Client: Which surface of the target, a CD-NTase/cGAS isopeptidase from Gammaproteobacteria, does this 69-residue minibinder cover?

The target sequence is: MNMNELVFIDDFDNHVVIMSEVVMRLNSYRQTHYTSTESGGTLIGERRGQHLVITHISEPGQDDVRNRTGLERKGIHHQQKVNDLFQQSNGFIVYLGEWHTHPEDFPHPSFIDIKSWVMGIVATEPMIMLIVGRKDIWIGKKIKNDIKKLKKKMVS

The starting binder is: EEEFLILDDGILLLRTPDEIIVVIEFDDNYFVFMFDEEDLDDDVTDEEIVEEAVERLENEIRLEFRRLN

Consultant: It covers a helix bearing the target's Phe111, Ile114, Lys115, Val118 and Met119, the nearby loop residues His108 and Pro109, and a stretch from Asn145 to Lys149 that pairs with the binder's fourth strand. All structures and outcomes here are computed predictions, untested by experiment. Each design is built on and compared with the reference, the best so far.

Client: Take L14R with F31Y. Binder Leu14, on the second strand, rests on target Lys115 and Met119, and Phe31, on the fourth, on target Lys148. Does the binder attach better?

Consultant: No, it is predicted to attach far less well. Tyr31 adds target Asp146, but Arg14 loses Met119 and puts a positive charge beside Lys115. Repulsion is a plausible cause.

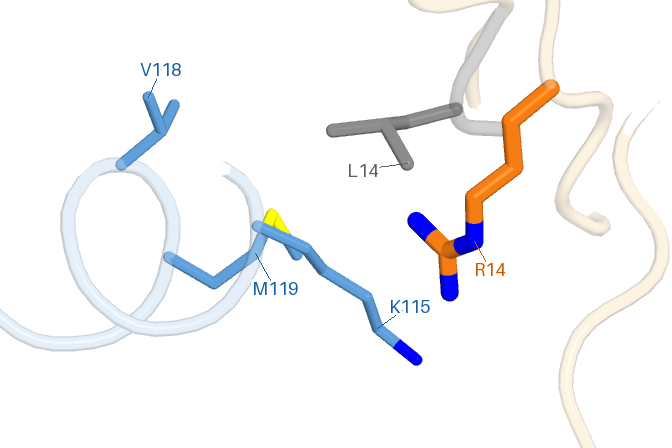
L14R near target Lys115, Val118 and Met119, with the old side chain gray, the new one orange and target residues blue. Each close-up shows one of several predicted models, with close polar atoms joined by dashes; some don't hold up in repeat predictions, and the text doesn't count them.

Client: Do F4L and F31P push affinity up or down? Binder Phe4, on the first strand, grazes target Lys115, while Phe31 lies against target Lys148.

Consultant: Down, in the prediction. Leu4 settles against Lys115, but Pro31 loses Lys148 and only brushes target Asp146. Proline lacks a backbone NH and may distort the pairing strand.

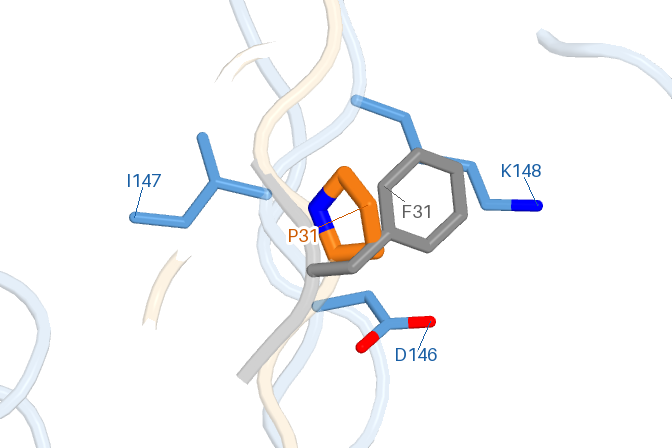
F31P beside target Asp146, Ile147 and Lys148.

Client: What are I6D, N29L and V32W likely to do to binding? Binder Ile6 touches target Phe111. Asn29 meets target Lys148 and hydrogen-bonds to the Lys149 backbone. Val32 touches target Val118 and Asn145, its backbone bonding to Asp146.

Consultant: Likely diminish it greatly. No reliable pose emerges. Charge beside an aromatic ring, a lost hydrogen bond or tryptophan's bulk could each contribute.

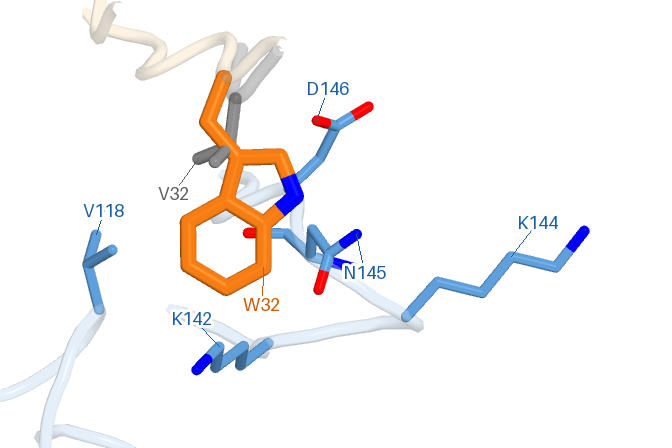
V32W laid onto the reference pose, near target Val118, Asn145 and Asp146.

Client: Does it attach better after F4L, L12Y and F31A? Binder Phe4 skims target Lys115, Leu12 sits on target Phe111, and Phe31 on target Lys148.

Consultant: No, predicted attachment is far weaker, and the binder's placement is uncertain. Alanine may leave Lys148 uncovered, or tyrosine may crowd Phe111.

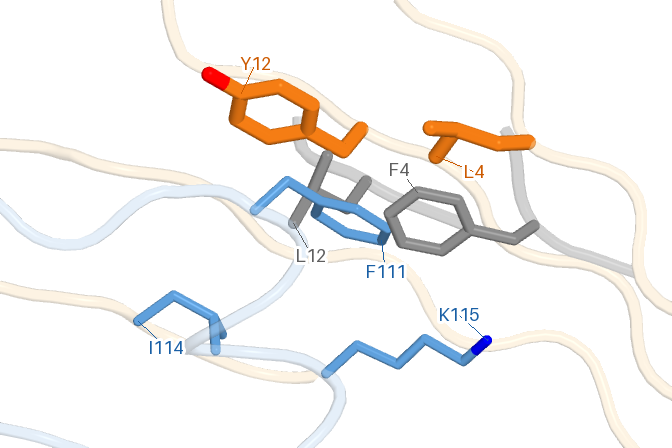
L12Y and F4L near target Phe111, Ile114 and Lys115.

Client: Up or down for L12V, E25Y and E64K? Binder Leu12 contacts target Phe111, Glu25 on the third strand hydrogen-bonds to target His108, and Glu64 in the helix lies near the like-charged target Asp11.

Consultant: Predicted affinity goes sharply down. Val12 keeps Phe111, but Tyr25 has no lasting partner. Lys64 forms a salt bridge with Asp11 yet approaches target Lys148, perhaps trading one repulsion for another.

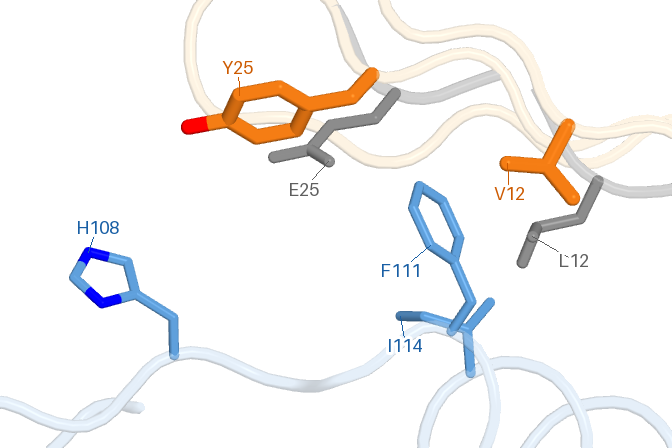
L12V and E25Y near target His108, Phe111 and Ile114.

Client: What are F31Y and E64D likely to do? The binder's Phe31 and Glu64 sit by target Lys148 and Asp11 respectively.

Consultant: Likely nothing to binding, so the reference stands. Tyr31 touches both Lys148 and target Asp146, while the shorter Asp64 makes no steady contact. Tyrosine seems tolerated, which points to Arg14 as the first design's problem.

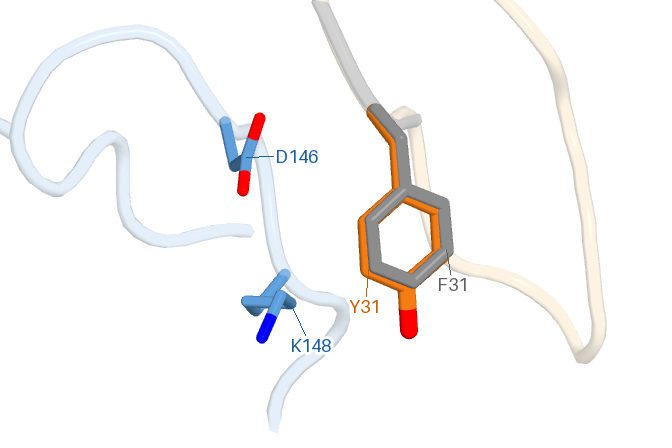
F31Y beside target Asp146 and Lys148.

Client: Does it attach better with L12F, E25L and D28S? Binder Leu12 meets target Phe111, Glu25 bonds to target His108, and Asp28, in a loop, touches target Lys149.

Consultant: No, less well, as modelled. Phe12 and Ser28 keep those partners, but neither Leu25 nor binder Tyr30 bonds to His108. Removing an acid beside Lys149 may also cost something.

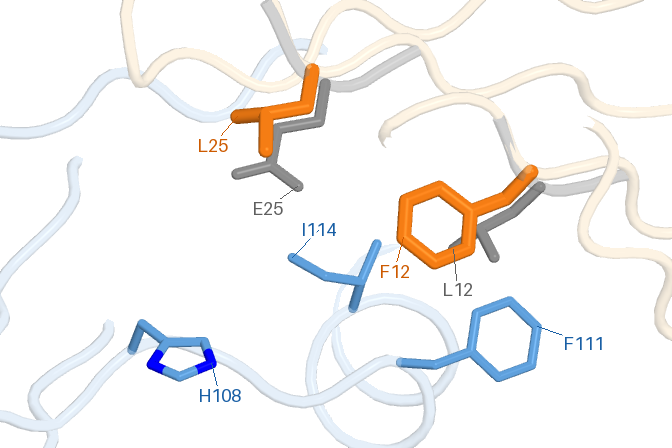
L12F and E25L near target His108, Phe111 and Ile114.

Client: Which way do L14D and E25M push affinity? They replace the binder's leucine on target Lys115 and Met119 and its glutamate bonded to target His108.

Consultant: Neither direction, the prediction suggests. The pose shifts, with Asp14 touching target Phe111 and forming a salt bridge to Lys115. The His108 hydrogen bonds disappear, so they seem dispensable here, perhaps offset by the new charge pair.

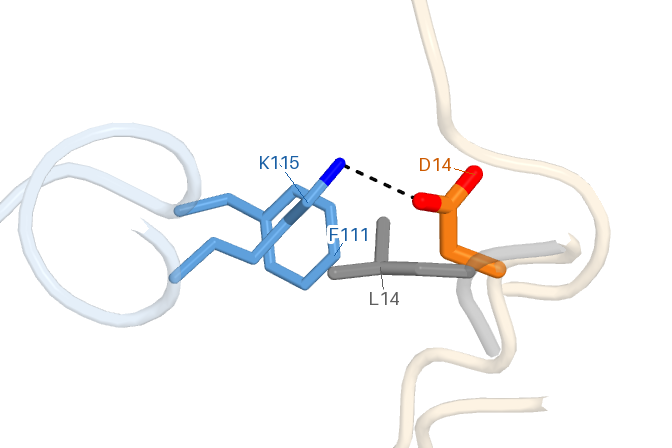
L14D near target Phe111 and Lys115, with the old binder laid onto the new pose.

Client: What might I6Y, E25K and V32L do to binding? Binder Ile6 lies on target Phe111, Glu25 bonds to target His108, and Val32 touches target Val118 and Asn145 while bonding to Asp146.

Consultant: Likely diminish it. Tyr6 keeps Phe111, but Lys25 and binder Tyr30 make no bond to His108. Leu32's backbone bonds to Asn145 instead of Asp146, so the larger side chain may disturb the strand pairing.

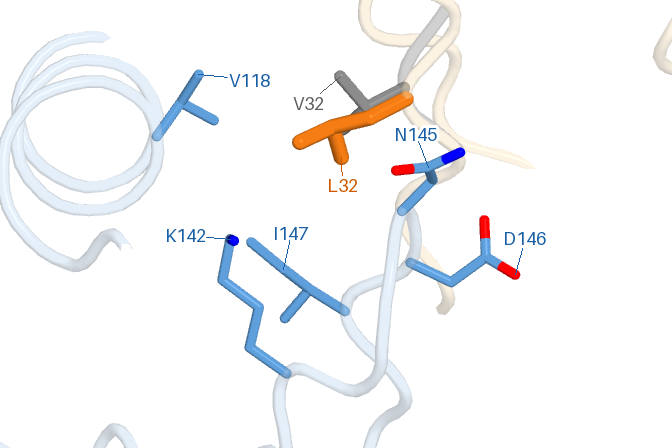
V32L near target Val118, Asn145, Asp146 and Ile147.

Client: Is attachment better after L14K and E25Q? Again, binder Leu14 covers target Lys115 and Met119, and Glu25 bonds to target His108.

Consultant: No, it is expected to be far poorer. Lys14 faces Lys115 without the leucine's packing, and the His108 bonds go. The design with Asp14 loses those bonds too and holds level, so positive charge at 14 is the likelier culprit.

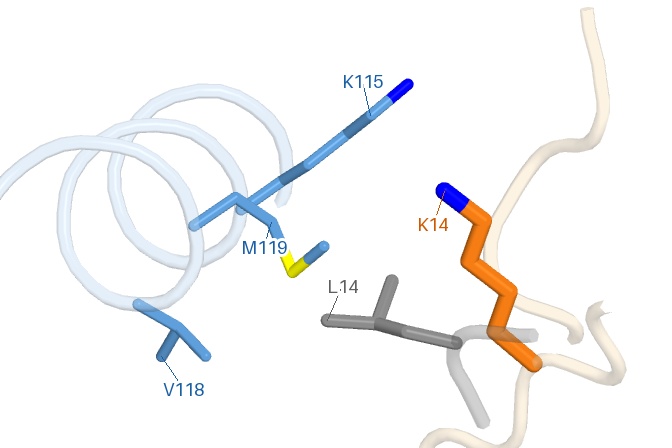
L14K near target Lys115, Val118 and Met119.

Client: Up or down for I21A, D28K and N29D? Binder Ile21 grazes target Val118 and Met119, Asp28 touches target Lys149, and Asn29 meets target Lys148 and the Lys149 backbone.

Consultant: Far down, by prediction, with no dependable pose. Lys28 might repel Lys149, and aspartate cannot donate a side-chain hydrogen bond as asparagine can, but the causes cannot be separated.

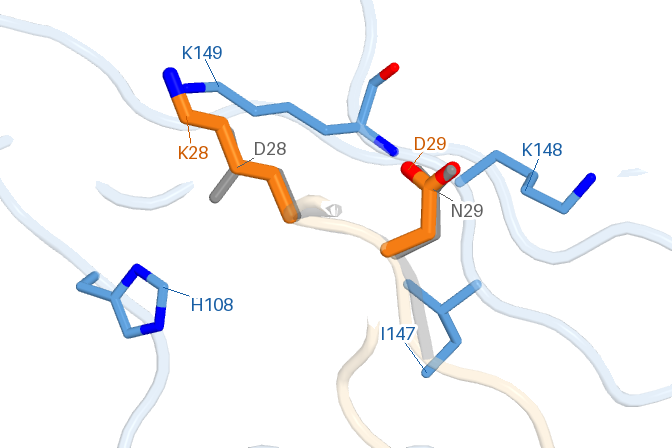
N29D and D28K laid onto the reference pose, near target His108, Lys148 and Lys149.

Client: What should L12G, L14V and Y30W do? Binder Leu12 touches target Phe111, and Leu14 target Lys115 and Met119. Tyr30 bonds to target His108, rests on Pro109, Ile114 and Ile147, and pairs backbones with Ile147.

Consultant: Likely diminish binding. Trp30 keeps the pairing and reaches target Trp138, but loses the His108 bond. Gly12 hardly meets Phe111 and Val14 misses Met119, so thinner cover of the target helix may outweigh the larger ring.

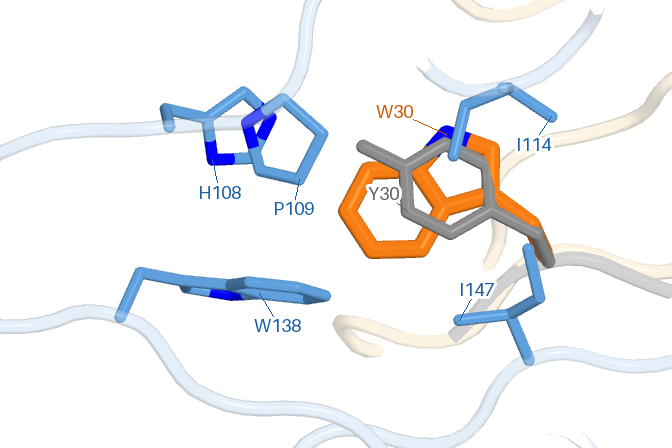
Y30W among target His108, Pro109, Ile114, Trp138 and Ile147.

Client: Does it attach better after F4L, F31Y and D36P? Binder Phe4 brushes target Lys115, Phe31 touches target Lys148, and Asp36, on the fourth strand, has no steady partner.

Consultant: Yes, it is predicted to attach better, and this becomes the reference, carrying all three swaps. Tyr31 adds target Asp146, Leu4 only brushes Lys115, and Pro36 makes no lasting contact. Tyr31 brings no gain alongside E64D, so the contacts don't readily explain this one.

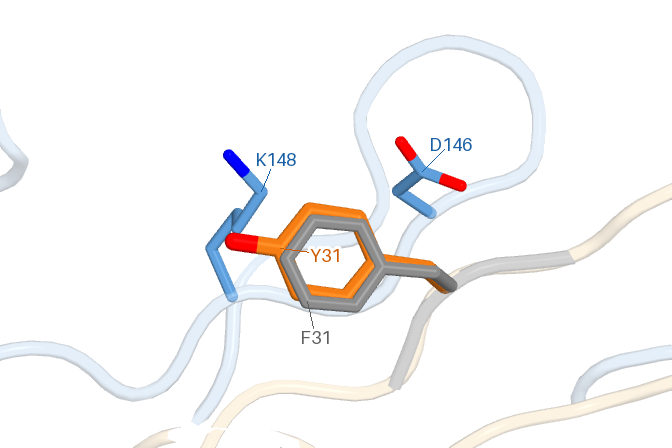
F31Y next to target Asp146 and Lys148.

Client: Which direction for L14F and E60P? Binder Leu14 lies on target Lys115 and Met119, and Glu60, in the helix, is near the like-charged target Asp146.

Consultant: Down, as computed. Phe14 adds target Val118, and Pro60 removes the charge clash, so the contacts look favorable. Proline may disrupt the binder's helix, though phenylalanine isn't cleared.

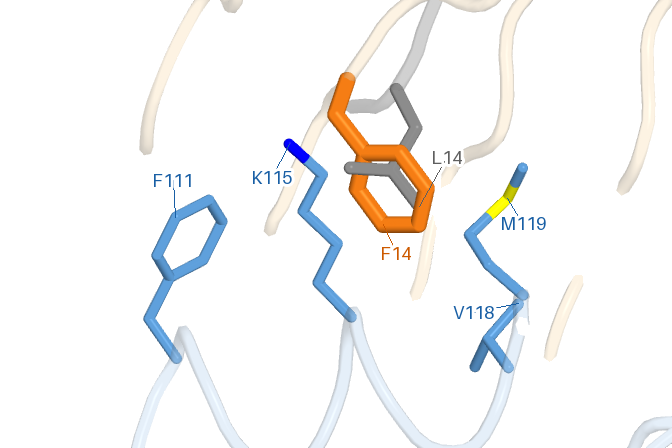
L14F near target Phe111, Lys115, Val118 and Met119.

Client: What are I11T and E60K likely to do? Binder Ile11, on the second strand, has no regular target contact, and Glu60 faces target Asp146.

Consultant: Likely enhance binding, and both swaps enter the reference. Lys60 forms a salt bridge with Asp146, turning repulsion into attraction with a helix-friendly residue. That is the probable reason, though Thr11, still without a target partner, could contribute indirectly.

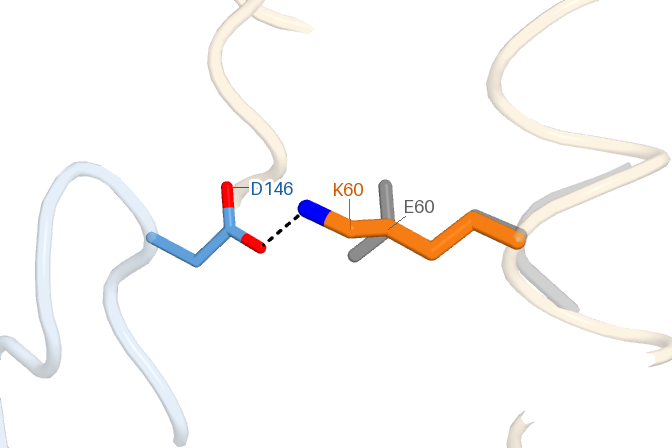
E60K beside target Asp146.

Client: Does it attach better with V23I and D28E? Binder Val23, on the third strand, now only skims target Ile114 and Val118, and Asp28 touches target Lys149.

Consultant: No, about as before in the prediction, so the reference stays. Ile23 sits more fully on both residues, and Glu28 forms a salt bridge with Lys149. These added contacts bring no evident gain.

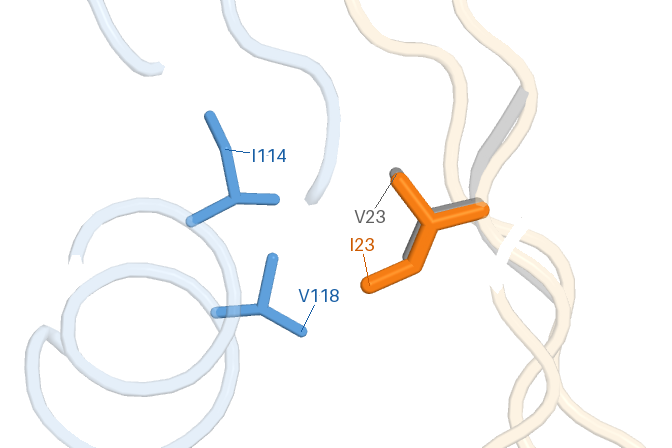
V23I near target Ile114 and Val118.

Client: Do M34W and R67W push affinity up or down? Binder Met34, on the fourth strand, touches target Asn145, and Arg67, in the helix, touches target Phe12.

Consultant: Down, as predicted. Each tryptophan keeps the same partner and gains none. The contacts don't explain the drop, though the rigid rings may fit less easily than flexible chains.

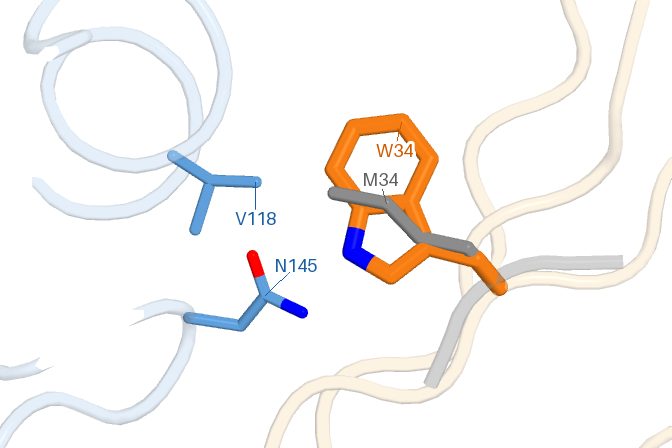
M34W near target Val118 and Asn145.

Client: Which design is best overall?

Consultant: The one carrying F4L, I11T, F31Y, D36P and E60K. It is predicted to bind better than the start, with a confidently modelled interface.

Its sequence is: EEELLILDDGTLLLRTPDEIIVVIEFDDNYYVFMFPEEDLDDDVTDEEIVEEAVERLENKIRLEFRRLN

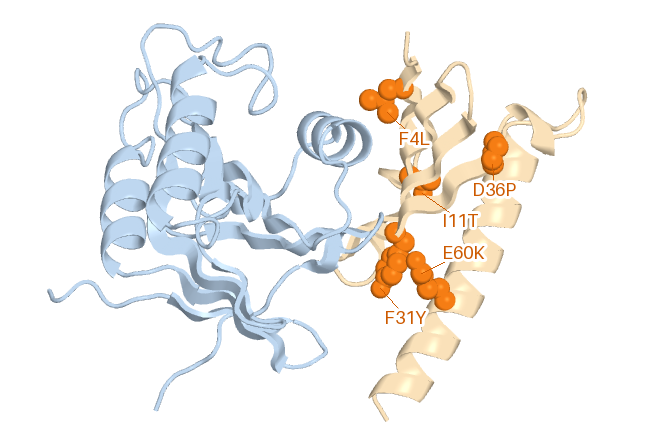
The final complex, with the target pale blue, the binder pale orange and side chains that differ from the start as orange spheres.

Client: What does this target want from a binder?

Consultant: The predictions favor an intact fourth strand against the target's Asn145 to Lys149. That means binder Asn29 bonding to the Lys149 backbone, Tyr30 reaching His108 and pairing with Ile147, an aromatic residue at 31 over Lys148, a compact Val32 against Val118, and Met34 by Asn145. They also favor aliphatic side chains at binder positions 6, 12 and 14 over target Phe111, Ile114 and Lys115, although aspartate at 14 is tolerated with a shifted pose.

Charges do best when they complement the target: binder Lys60 at Asp146, Glu64 at Lys148, and an acid at 28 by Lys149. Binder Glu25 is worth keeping for target His108, since no design replacing it improves.

Most swaps come in groups, so individual blame is inferred. Still, the predictions argue against positive charge at binder position 14, proline at 31 or 60, and extra bulk for its own sake.